# Side-chain changes in a nanobody against a Bacillales ATP-binding domain-containing protein

The surface covered by the nanobody combined a stretch of β-strand with neighbouring helices and loops, offering backbone groups alongside hydrophobic and charged side chains. It belonged to an ATP-binding domain-containing protein from Bacillales, of which the sequence shown may be a single domain.

Target sequence: MRYEFEEIKKMIYGFLKSEFHSLGIICKTQVQAREVNQTIKNLSKDVYLLSFDSEEYHEGIIITSTHMAKGLEFDQVIVPFVDEPTYHTELDKSLLYIACTRAMHKFDLLYSGDRTLLLRSE

Starting nanobody: QVQLVESGGGVVQTGDSLMLSCTVSGHILGFPGVGWFRQTPRKQREFVAAILTREDLGIYGNSVKGRFTVSRDNAKNMVYLRMNSLKPEDTAVYFCAVPEPGKTVSTEPEAFSYWGQGTQVTVSS

Modelled complex:
């Protein structure tokens, strides 16, 4: 079971009990966003995948990619899969910054990958 | 045992600049990020800024965006918070903090496991 999905579930339940009206789960790519959607779509009727085929914005839980989230704002943002394979280049850093700035009140960056490699570096 | 030590606090006037330092024991790249929080008496800690250590990317709370910058020096295991255009509302005890190595970087203080003792910043009018 992926660590990120257990954390996402916990944060979704917290969001649903909160005063917030919008939660953005912003991945680097639409492929990652579809993976998250397939895993969590049944946790609430208010989970929506925003893709090229989407015609309207919904309140609730929006799962999408950074490109699709540009120009949108959310009360709360979750950025999963923050790891070296996903966010490597200077362009990737800009995408990560854009994702974080969609949050009006609260954000969480879910760092994944091998933390022991980071602890071993000098 | 992770230890964090803040320094650089003091009394300054409105409009002044001040730079805070946070020294982190061990290797700073062993943590996904370093957060800066501030607290006034009888209030909860407020998110100020964070730096993602590997990405060298600063993220800021709305009340300080455009006035504060965060940076790091990996060789010295230090993180800096440069505060420009200080206002009386910035008066607080400033803390640096890190999450556990396998945890998230967040605006929420509960996500951070290790805290410094804090340094007082007082901005007089």
């Amino acid at each position: 079971m992926r660590y990120e999905f257990e954390e996402i579930k916990k944060m979704i339940y917290g969001f649903l009990k909160s005063e917030f009206h919008s939660l953005g789960i912003i991945c680097k790519t639409q492929v990652q966003a579809r993976e998250v959607n397939q895993t969590i779509k049944n946790l609430s009727k208010d989970v929506y995948l925003l893709s090229f085929d989407s015609e309207e914005y919904h309140e609730g839980i929006i799962i999408t990619s950074t490109h699709m989230a540009k120009g949108l704002e959310f009360d709360q943002v979750i950025v999963p899969f923050v790891d070296e394979p996903t966010y490597h280049t200077e362009l990737d850093k800009s995408l990560l910054y854009i994702a974080c700035t969609r949050a009006m009140h609260k954000f969480d960056l879910l760092y994944s990958g091998d933390r022991t490699l980071l602890l071993r570096s000098e | 045992q992770v230890q964090l030590v803040e320094s650089g606090g003091g009394v300054v006037q409105t409009g002044d600049s001040l730079m805070l330092s946070c020294t982190v024991s061990g290797h700073i790249l062993g943590f996904p990020g370093v957060g800066w929080f501030r607290q006034t008496p009888r209030k909860q800690r407020e998110f100020v800024a964070a730096i993602l250590t590997r990405e060298d990317l600063g993220i800021y709370g709305n009340s300080v965006k455009g006035r504060f910058t965060v940076s790091r020096d990996n060789a010295k295991n230090m993180v800096y918070l440069r505060m420009n255009s200080l206002k009386p509302e910035d008066t607080a005890v400033y803390f640096c903090a890190v999450p556990e190595p396998g945890k998230t970087v967040s605006t929420e203080p509960e996500a951070f496991s290790y805290w410094g003792q804090g340094t007082q910043v007082t901005v007089s009018s």

All structures and effects on binding were computed rather than measured, and are at best plausible estimates. Numbering is sequential along each chain and follows no antibody scheme. Every change was made in the binder, and target residues are identified as such.

## 1. Gly102Trp

Gly102, in the binder's CDR3 loop, only grazed target Tyr3 and Arg115. Replacing it with tryptophan was predicted to be harmless but brought no gain, so the starting design was kept. The indole rested against target Leu118, showing that an added hydrophobic contact need not improve predicted binding.

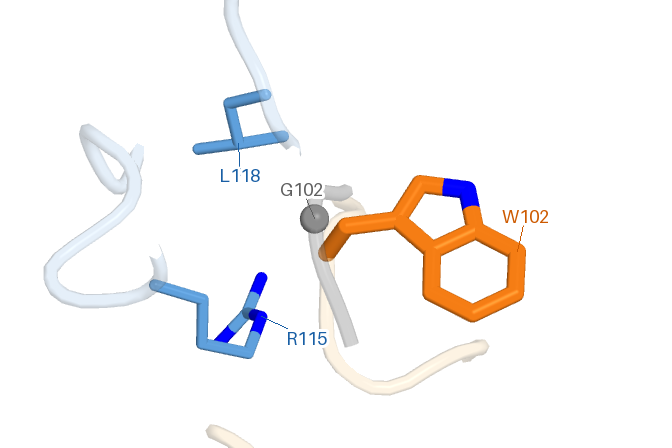
Gly102Trp beside target Arg115 and Leu118, with the old side chain in gray, the new one in orange and target residues in blue. Each close-up shows one of several predicted models, with close polar atoms joined by dashes; the description keeps to bonds found in a majority of the models.

## 2. Ser106Ile

Ser106 in CDR3 formed hydrogen bonds to target Asp108 and the backbone of target Phe107. With isoleucine in its place, predicted binding was far weaker. The variant could not be placed reliably on the target, perhaps because a branched hydrocarbon added bulk at a polar site and could not replace the hydroxyl's bonds.

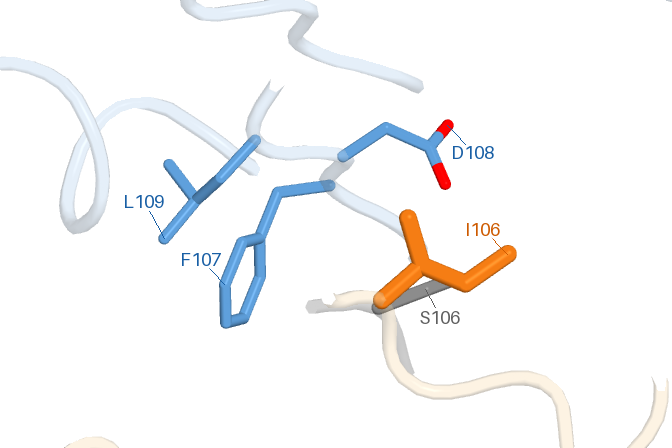
Ser106Ile with target Phe107, Asp108 and Leu109.

## 3. Gly102Lys, Val105Asp and Thr107Tyr

This variant altered the lightly engaged Gly102 together with Val105 and Thr107, which paired backbone to backbone with target Leu109 and Phe107, respectively, and lay against them. The combination was predicted to impair binding severely, and no dependable complex emerged. A carboxylate beside leucine or a large ring at binder position 107 may have disrupted the pairing, but the effects could not be separated.

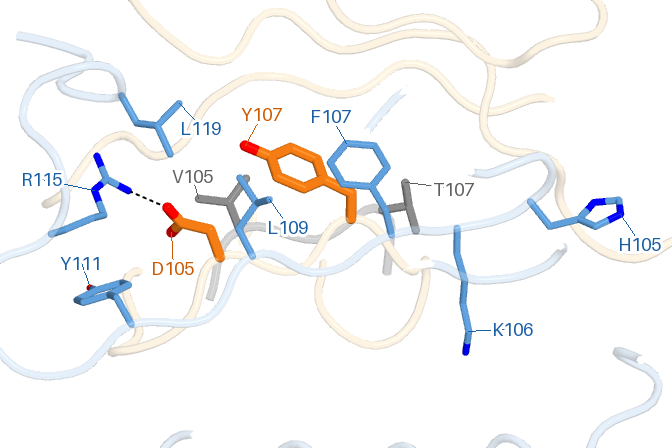
Val105Asp and Thr107Tyr with target Lys106, Phe107, Leu109 and Tyr111.

## 4. Thr104Pro

Proline replaced CDR3 Thr104, which contacted target Leu109 and Leu110. The change was predicted to be harmful. Pro104 touched target Met11, Asp108 and Leu110 but left target Leu109, while binder Arg54 gained contact with target Leu118. Proline lacks both a hydroxyl and a backbone NH, either of which may have mattered beside the strand.

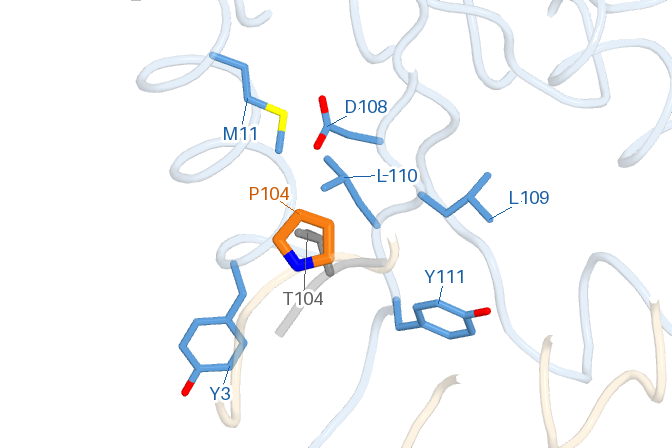
Thr104Pro with target Met11, Asp108, Leu109 and Leu110.

## 5. Gly30Tyr, Leu57Thr and Gly102Asn

Gly30 in CDR1 brushed target Leu118 and Leu119, Leu57 in CDR2 sat against target Leu96 and Tyr97, and Gly102 made only glancing contacts. Changing all three gave much weaker predicted binding, with no well-defined arrangement. Loss of leucine's hydrophobic reach was one possible cause, and loss of glycine flexibility another.

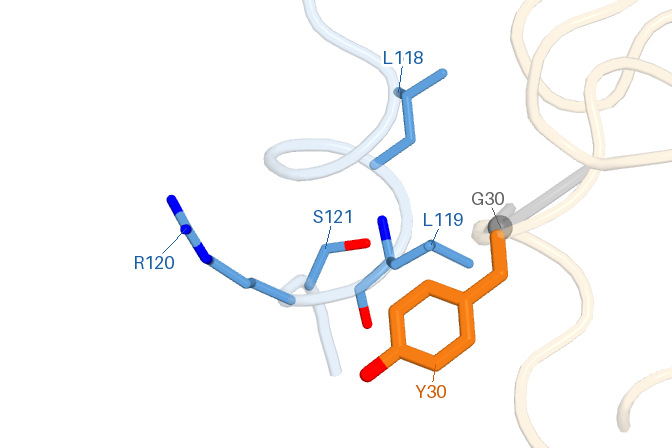
Gly30Tyr, overlaid on the earlier design's complex, with target Leu118, Leu119, Arg120 and Ser121.

## 6. His27Phe, Ile59Glu and Ser106Gln

His27 in CDR1 skimmed target Ser121 and Glu122, Ile59 in CDR2 lay against target Cys100 and Phe107, and Ser106 bonded to the target strand. Together, their replacements were predicted to be very harmful. The binder's position became uncertain. Glutamate may have brought charge into a nonpolar patch, and glutamine may have been too long to reproduce serine's bonds.

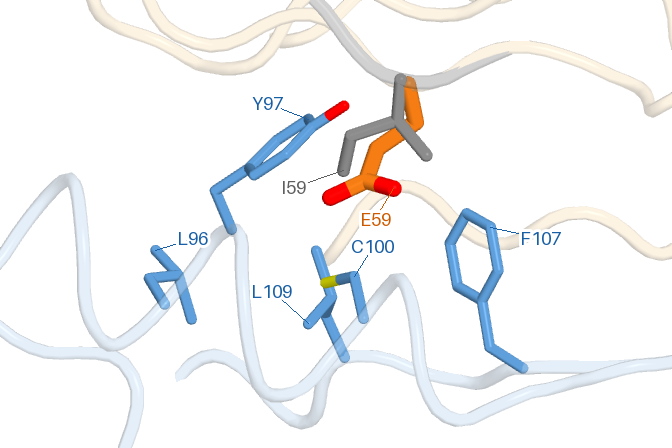
Ile59Glu, overlaid on the earlier design's complex, with target Leu96, Tyr97, Cys100 and Phe107.

## 7. Gly30Ala, Pro32Arg and Leu52Met

Besides the peripheral Gly30, this variant changed CDR1 Pro32, which contacted target Tyr111 and Arg115, and CDR2 Leu52, which contacted target Leu109. It was predicted to weaken binding greatly and yielded no trustworthy contacts. An arginine near target Arg115 could have caused repulsion or crowding, although that change was not tried alone.

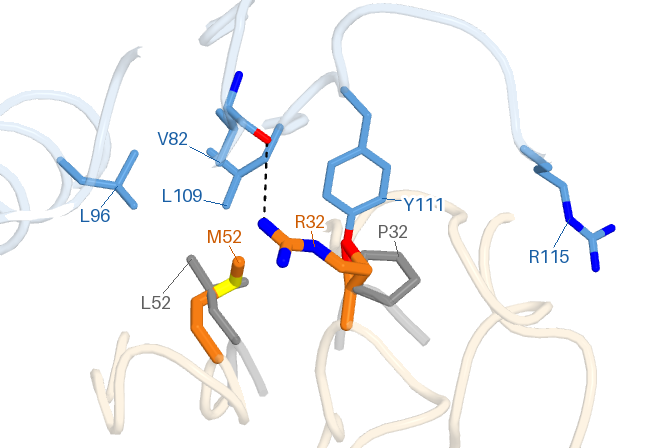
Pro32Arg and Leu52Met with target Leu96, Leu109, Tyr111 and Arg115.

## 8. Leu57Glu

Leu57, which rested on the target helix at Leu96 and Tyr97, was changed by itself to glutamate. Predicted binding was far weaker, and the starting design remained the best design so far. No reliable complex was obtained. This patch probably needed an aliphatic partner, since removing a carboxylate from water is costly.

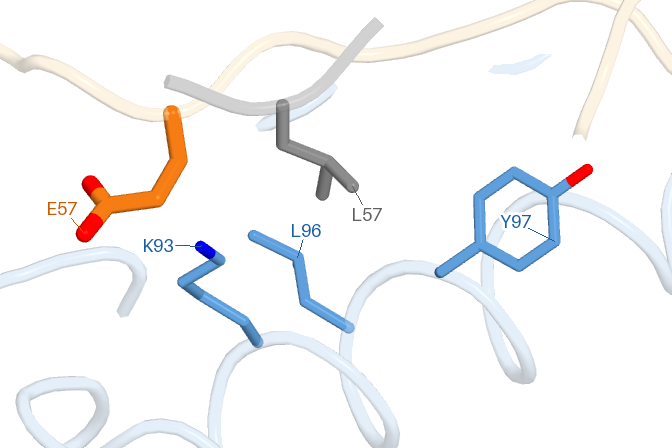
Leu57Glu with target Lys93, Leu96 and Tyr97.

## 9. Thr107Asn

Binder Thr107 lay against target Phe107 and bonded to its backbone through both main chain and side chain. Asparagine here was predicted to improve binding, and the change was carried forward. Asn107 hydrogen-bonded to the backbones of target His105 and Phe107 and contacted target Lys106 and Phe107. An amide can donate and accept through separate atoms, which plausibly let it span more of the target backbone and outweighed a lost bond between framework Asn62 and target Met104.

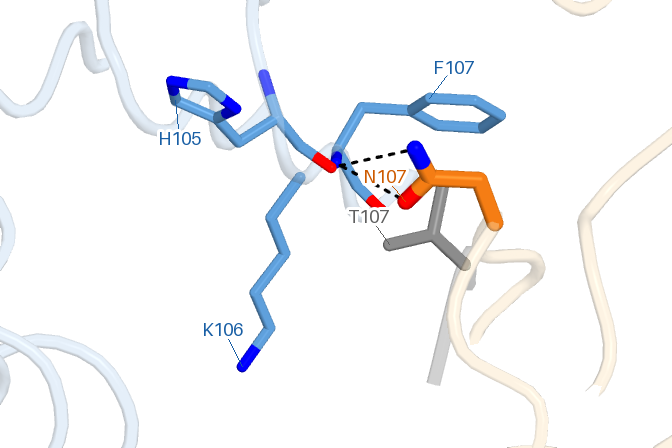
Thr107Asn with target His105, Lys106 and Phe107.

## 10. Leu52Val

Leu52, which leaned on target Leu109, was shortened to valine. Predicted binding was about the same, and leucine was retained. Val52 only just reached target Leu109 and Tyr111, suggesting that close packing at this position contributed little.

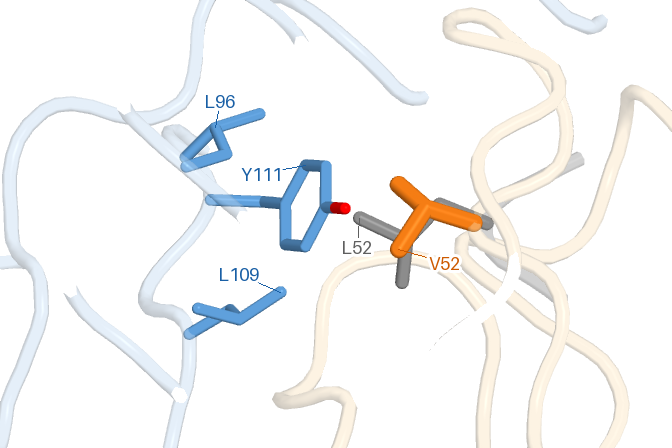
Leu52Val with target Leu96, Leu109 and Tyr111.

## 11. Lys103Tyr

Lys103 in CDR3 had no consistent contact with the target. Tyrosine was predicted to be helpful and joined Asn107 in the best design so far. The ring merely grazed target Tyr111, while binder Pro101 gained contact with target Leu118. These small differences did not clearly explain the gain.

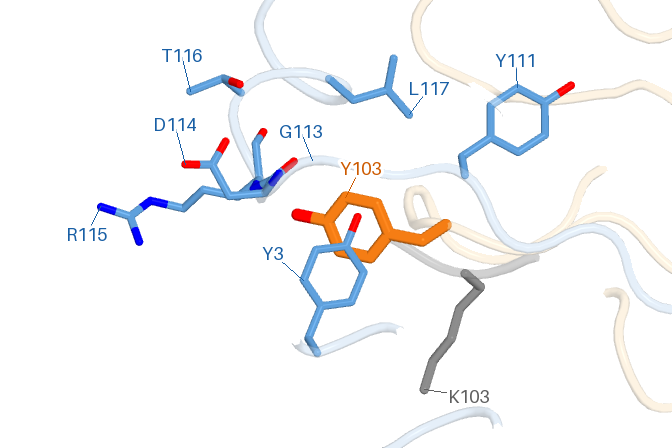
Lys103Tyr with target Tyr3, Tyr111 and Arg115.

## 12. Leu57Phe, Tyr103Asp and Asn107Ala

These changes involved Leu57 on target Leu96 and Tyr97, Tyr103 near target Tyr111, and Asn107 on the backbone of target His105 and Phe107. The variant was predicted to impair binding severely and had no settled placement. Alanine removed the amide, aspartate exchanged a ring for a charge, and phenylalanine may have crowded the helix; any of these could have contributed.

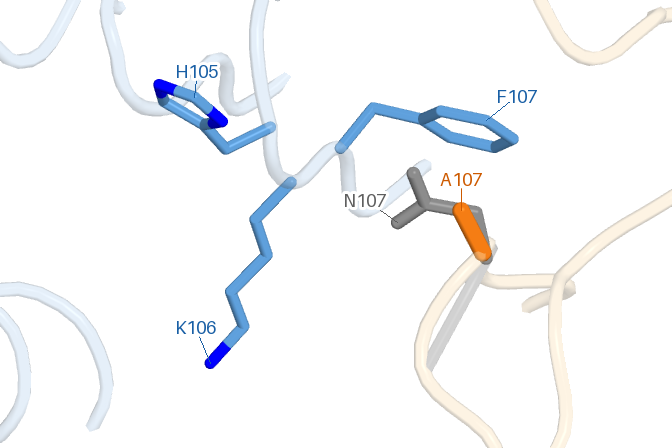
Asn107Ala, overlaid on the earlier design's complex, with target His105, Lys106 and Phe107.

## 13. Asn107Val

Asn107, with its bonds to target His105 and Phe107, was next replaced on its own. Valine was predicted to be very harmful, leaving no credible complex. Valine resembles the original threonine in shape but lacks its hydroxyl, so the position probably depended on a compact side chain able to bond to the target backbone.

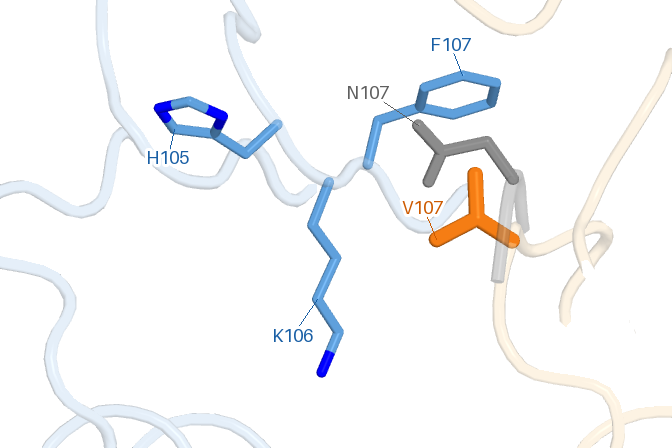
Asn107Val with target His105, Lys106 and Phe107.

## 14. Phe31Tyr, Glu55Tyr and Glu108Gln

Phe31 in CDR1 made no lasting target contact, and Glu108 in CDR3 lay against target Lys106. Glu55 in CDR2 touched target Lys93 and Leu96, bonding to target Tyr111 and, through its backbone, to target Lys93. The three changes were predicted to strengthen binding, and all were carried forward.

Tyr55 kept the interactions with target Lys93 and Leu96, gave up the bond to target Tyr111, packed against target Tyr87 and hydrogen-bonded to the backbones of target Asp83 and Tyr87. Tyr31 brushed target Leu118, and Gln108 stayed on target Lys106. The binder also shifted: Gly102 paired with the backbone of target Tyr111, Tyr103 met target Met11 and Asp108, and Thr104 lost contact with target Leu110. Tyr55, offering both a ring and a hydroxyl to the target loop, was a plausible contributor, but this variant did not isolate it.

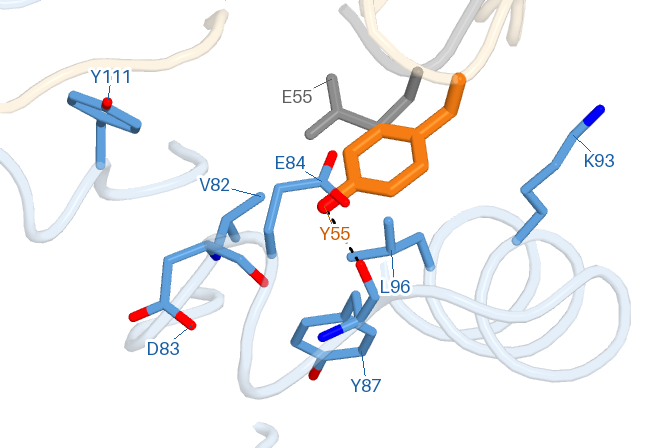
Glu55Tyr with target Asp83, Tyr87, Lys93, Leu96 and Tyr111.

## 15. Thr104Ile

Thr104 now contacted target Val82 and Leu109 and shared a backbone hydrogen bond with the latter. With isoleucine, predicted binding was weaker. Ile104 preserved these interactions and added target Tyr111, and binder Leu29 reached target Leu117. However, Pro32 lost its packing against target Tyr111, as did Tyr55 against target Lys93. The larger, nonpolar residue may have fitted locally at the expense of the other loops.

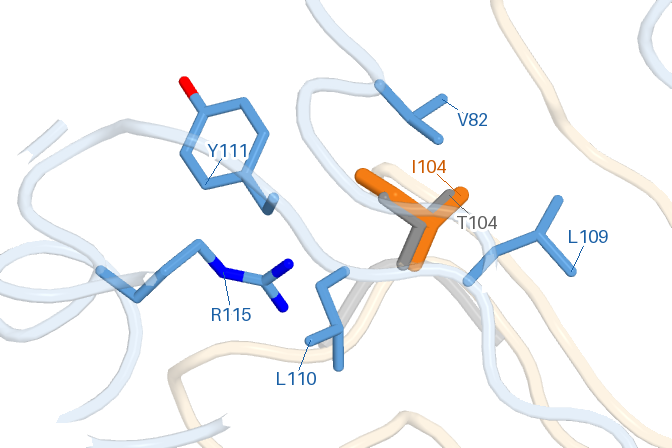
Thr104Ile with target Val82, Leu109, Leu110 and Tyr111.

## 16. Val105Trp

Tryptophan replaced Val105, which lay on target Leu109 and paired with its backbone. The change was predicted to weaken binding. Trp105 kept both interactions and reached target Phe107, and the binder moved, bringing Tyr55 to target Val82 and Ile59 to target Tyr97. Tyr103 took over Gly102's backbone bond to target Tyr111 but left target Met11 and Asp108. Accommodating the indole probably displaced CDR3 from a more favorable position.

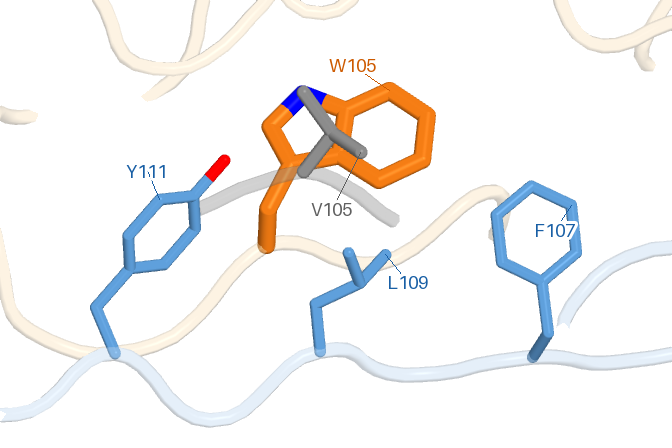
Val105Trp with target Phe107, Leu109 and Tyr111.

## 17. Thr104Phe

Thr104, seated against target Val82 and Leu109, was changed to phenylalanine. This was predicted to be harmful. Phe104 contacted target Leu110 instead and lost the backbone bond to target Leu109. Gly102 also lost its bond to target Tyr111, and Tyr103 its contacts with target Met11 and Asp108. The ring apparently unsettled CDR3 more than new interactions, of Tyr55 with target Val82 and Gln108 with target His105, could offset.

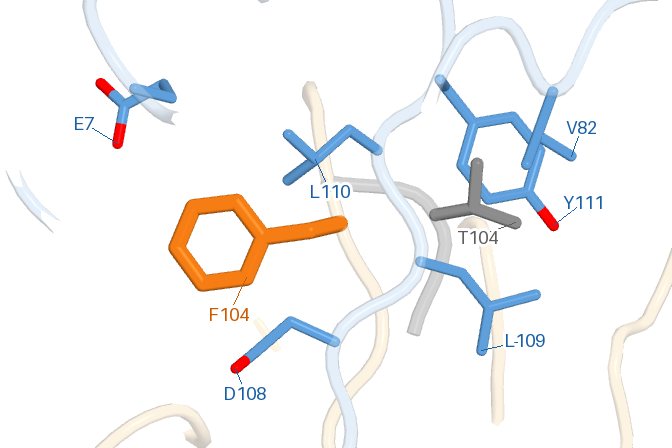
Thr104Phe with target Val82, Asp108, Leu109 and Leu110.

## 18. Tyr55Leu, Pro101Ser and Thr104Ile

Tyr55 bridged the target's Asp83–Tyr87 loop and the adjacent helix, Pro101 in CDR3 lightly touched target Arg115, and Thr104 lay on target Val82 and Leu109. Changing them together was predicted to impair binding. Leu55 contacted target Tyr87, His88 and Lys93 but made no hydrogen bonds to the loop. Ser101 bonded to target Arg115, Ile104 again added target Tyr111, and Gln108 bonded to the backbone of target His105, while Leu57 left target Tyr97. Losing tyrosine's hydroxyl may have mattered, but Thr104Ile alone had already been predicted to be harmful.

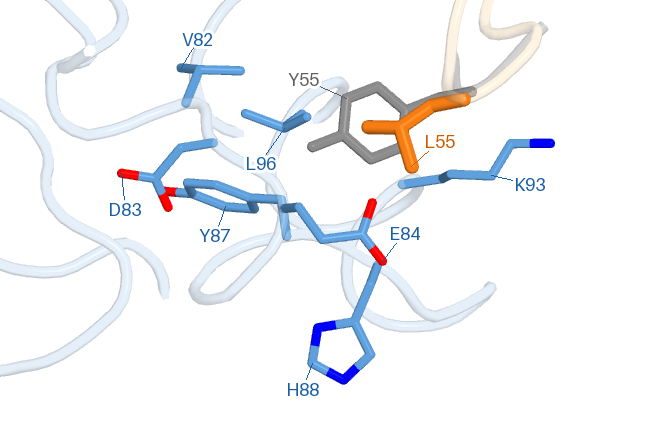
Tyr55Leu with target Asp83, Tyr87, His88 and Lys93.

## The final design and what the predictions favored

The best design overall was variant 14, which carried Phe31Tyr, Glu55Tyr, Lys103Tyr, Thr107Asn and Glu108Gln. Its predicted binding was far stronger than that of the starting nanobody, and its interface was modelled with confidence.

Final sequence: QVQLVESGGGVVQTGDSLMLSCTVSGHILGYPGVGWFRQTPRKQREFVAAILTRYDLGIYGNSVKGRFTVSRDNAKNMVYLRMNSLKPEDTAVYFCAVPEPGYTVSNQPEAFSYWGQGTQVTVSS

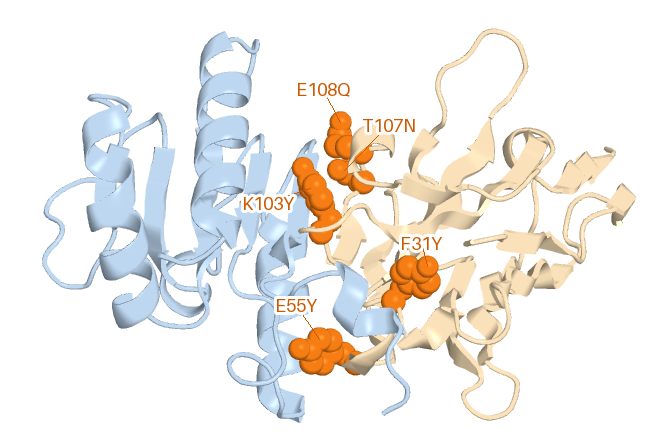
The whole final complex, with the target in pale blue, the binder in pale orange and side chains that differ from the start as orange spheres.

The predictions favored a CDR3 that ran along the target strand from Phe107 to Tyr111, pairing with its backbone through binder positions 102, 104, 105 and 107. Compact side chains suited this stretch: threonine at 104, valine at 105, serine at 106 and asparagine at 107, the last two adding hydrogen bonds of their own. Tyrosine was preferred to lysine at 103.

In CDR2, the favored design placed aliphatic Leu57 and Ile59 over the patch around target Tyr97, Cys100 and Phe107. Tyr55 linked the target helix and loop, although its benefit was seen only alongside other changes. Binder positions 52 and 102 each tolerated a substitution without gain, though 102 was varied only before it formed its backbone bond.

The predictions argued against a negative charge at binder position 57, branched nonpolar residues at 106 or 107, tryptophan at 105, and proline or larger hydrophobic residues at 104. Extra contacts from a bigger side chain did not compensate for disturbing the fit along the strand or the packing of the neighbouring loops.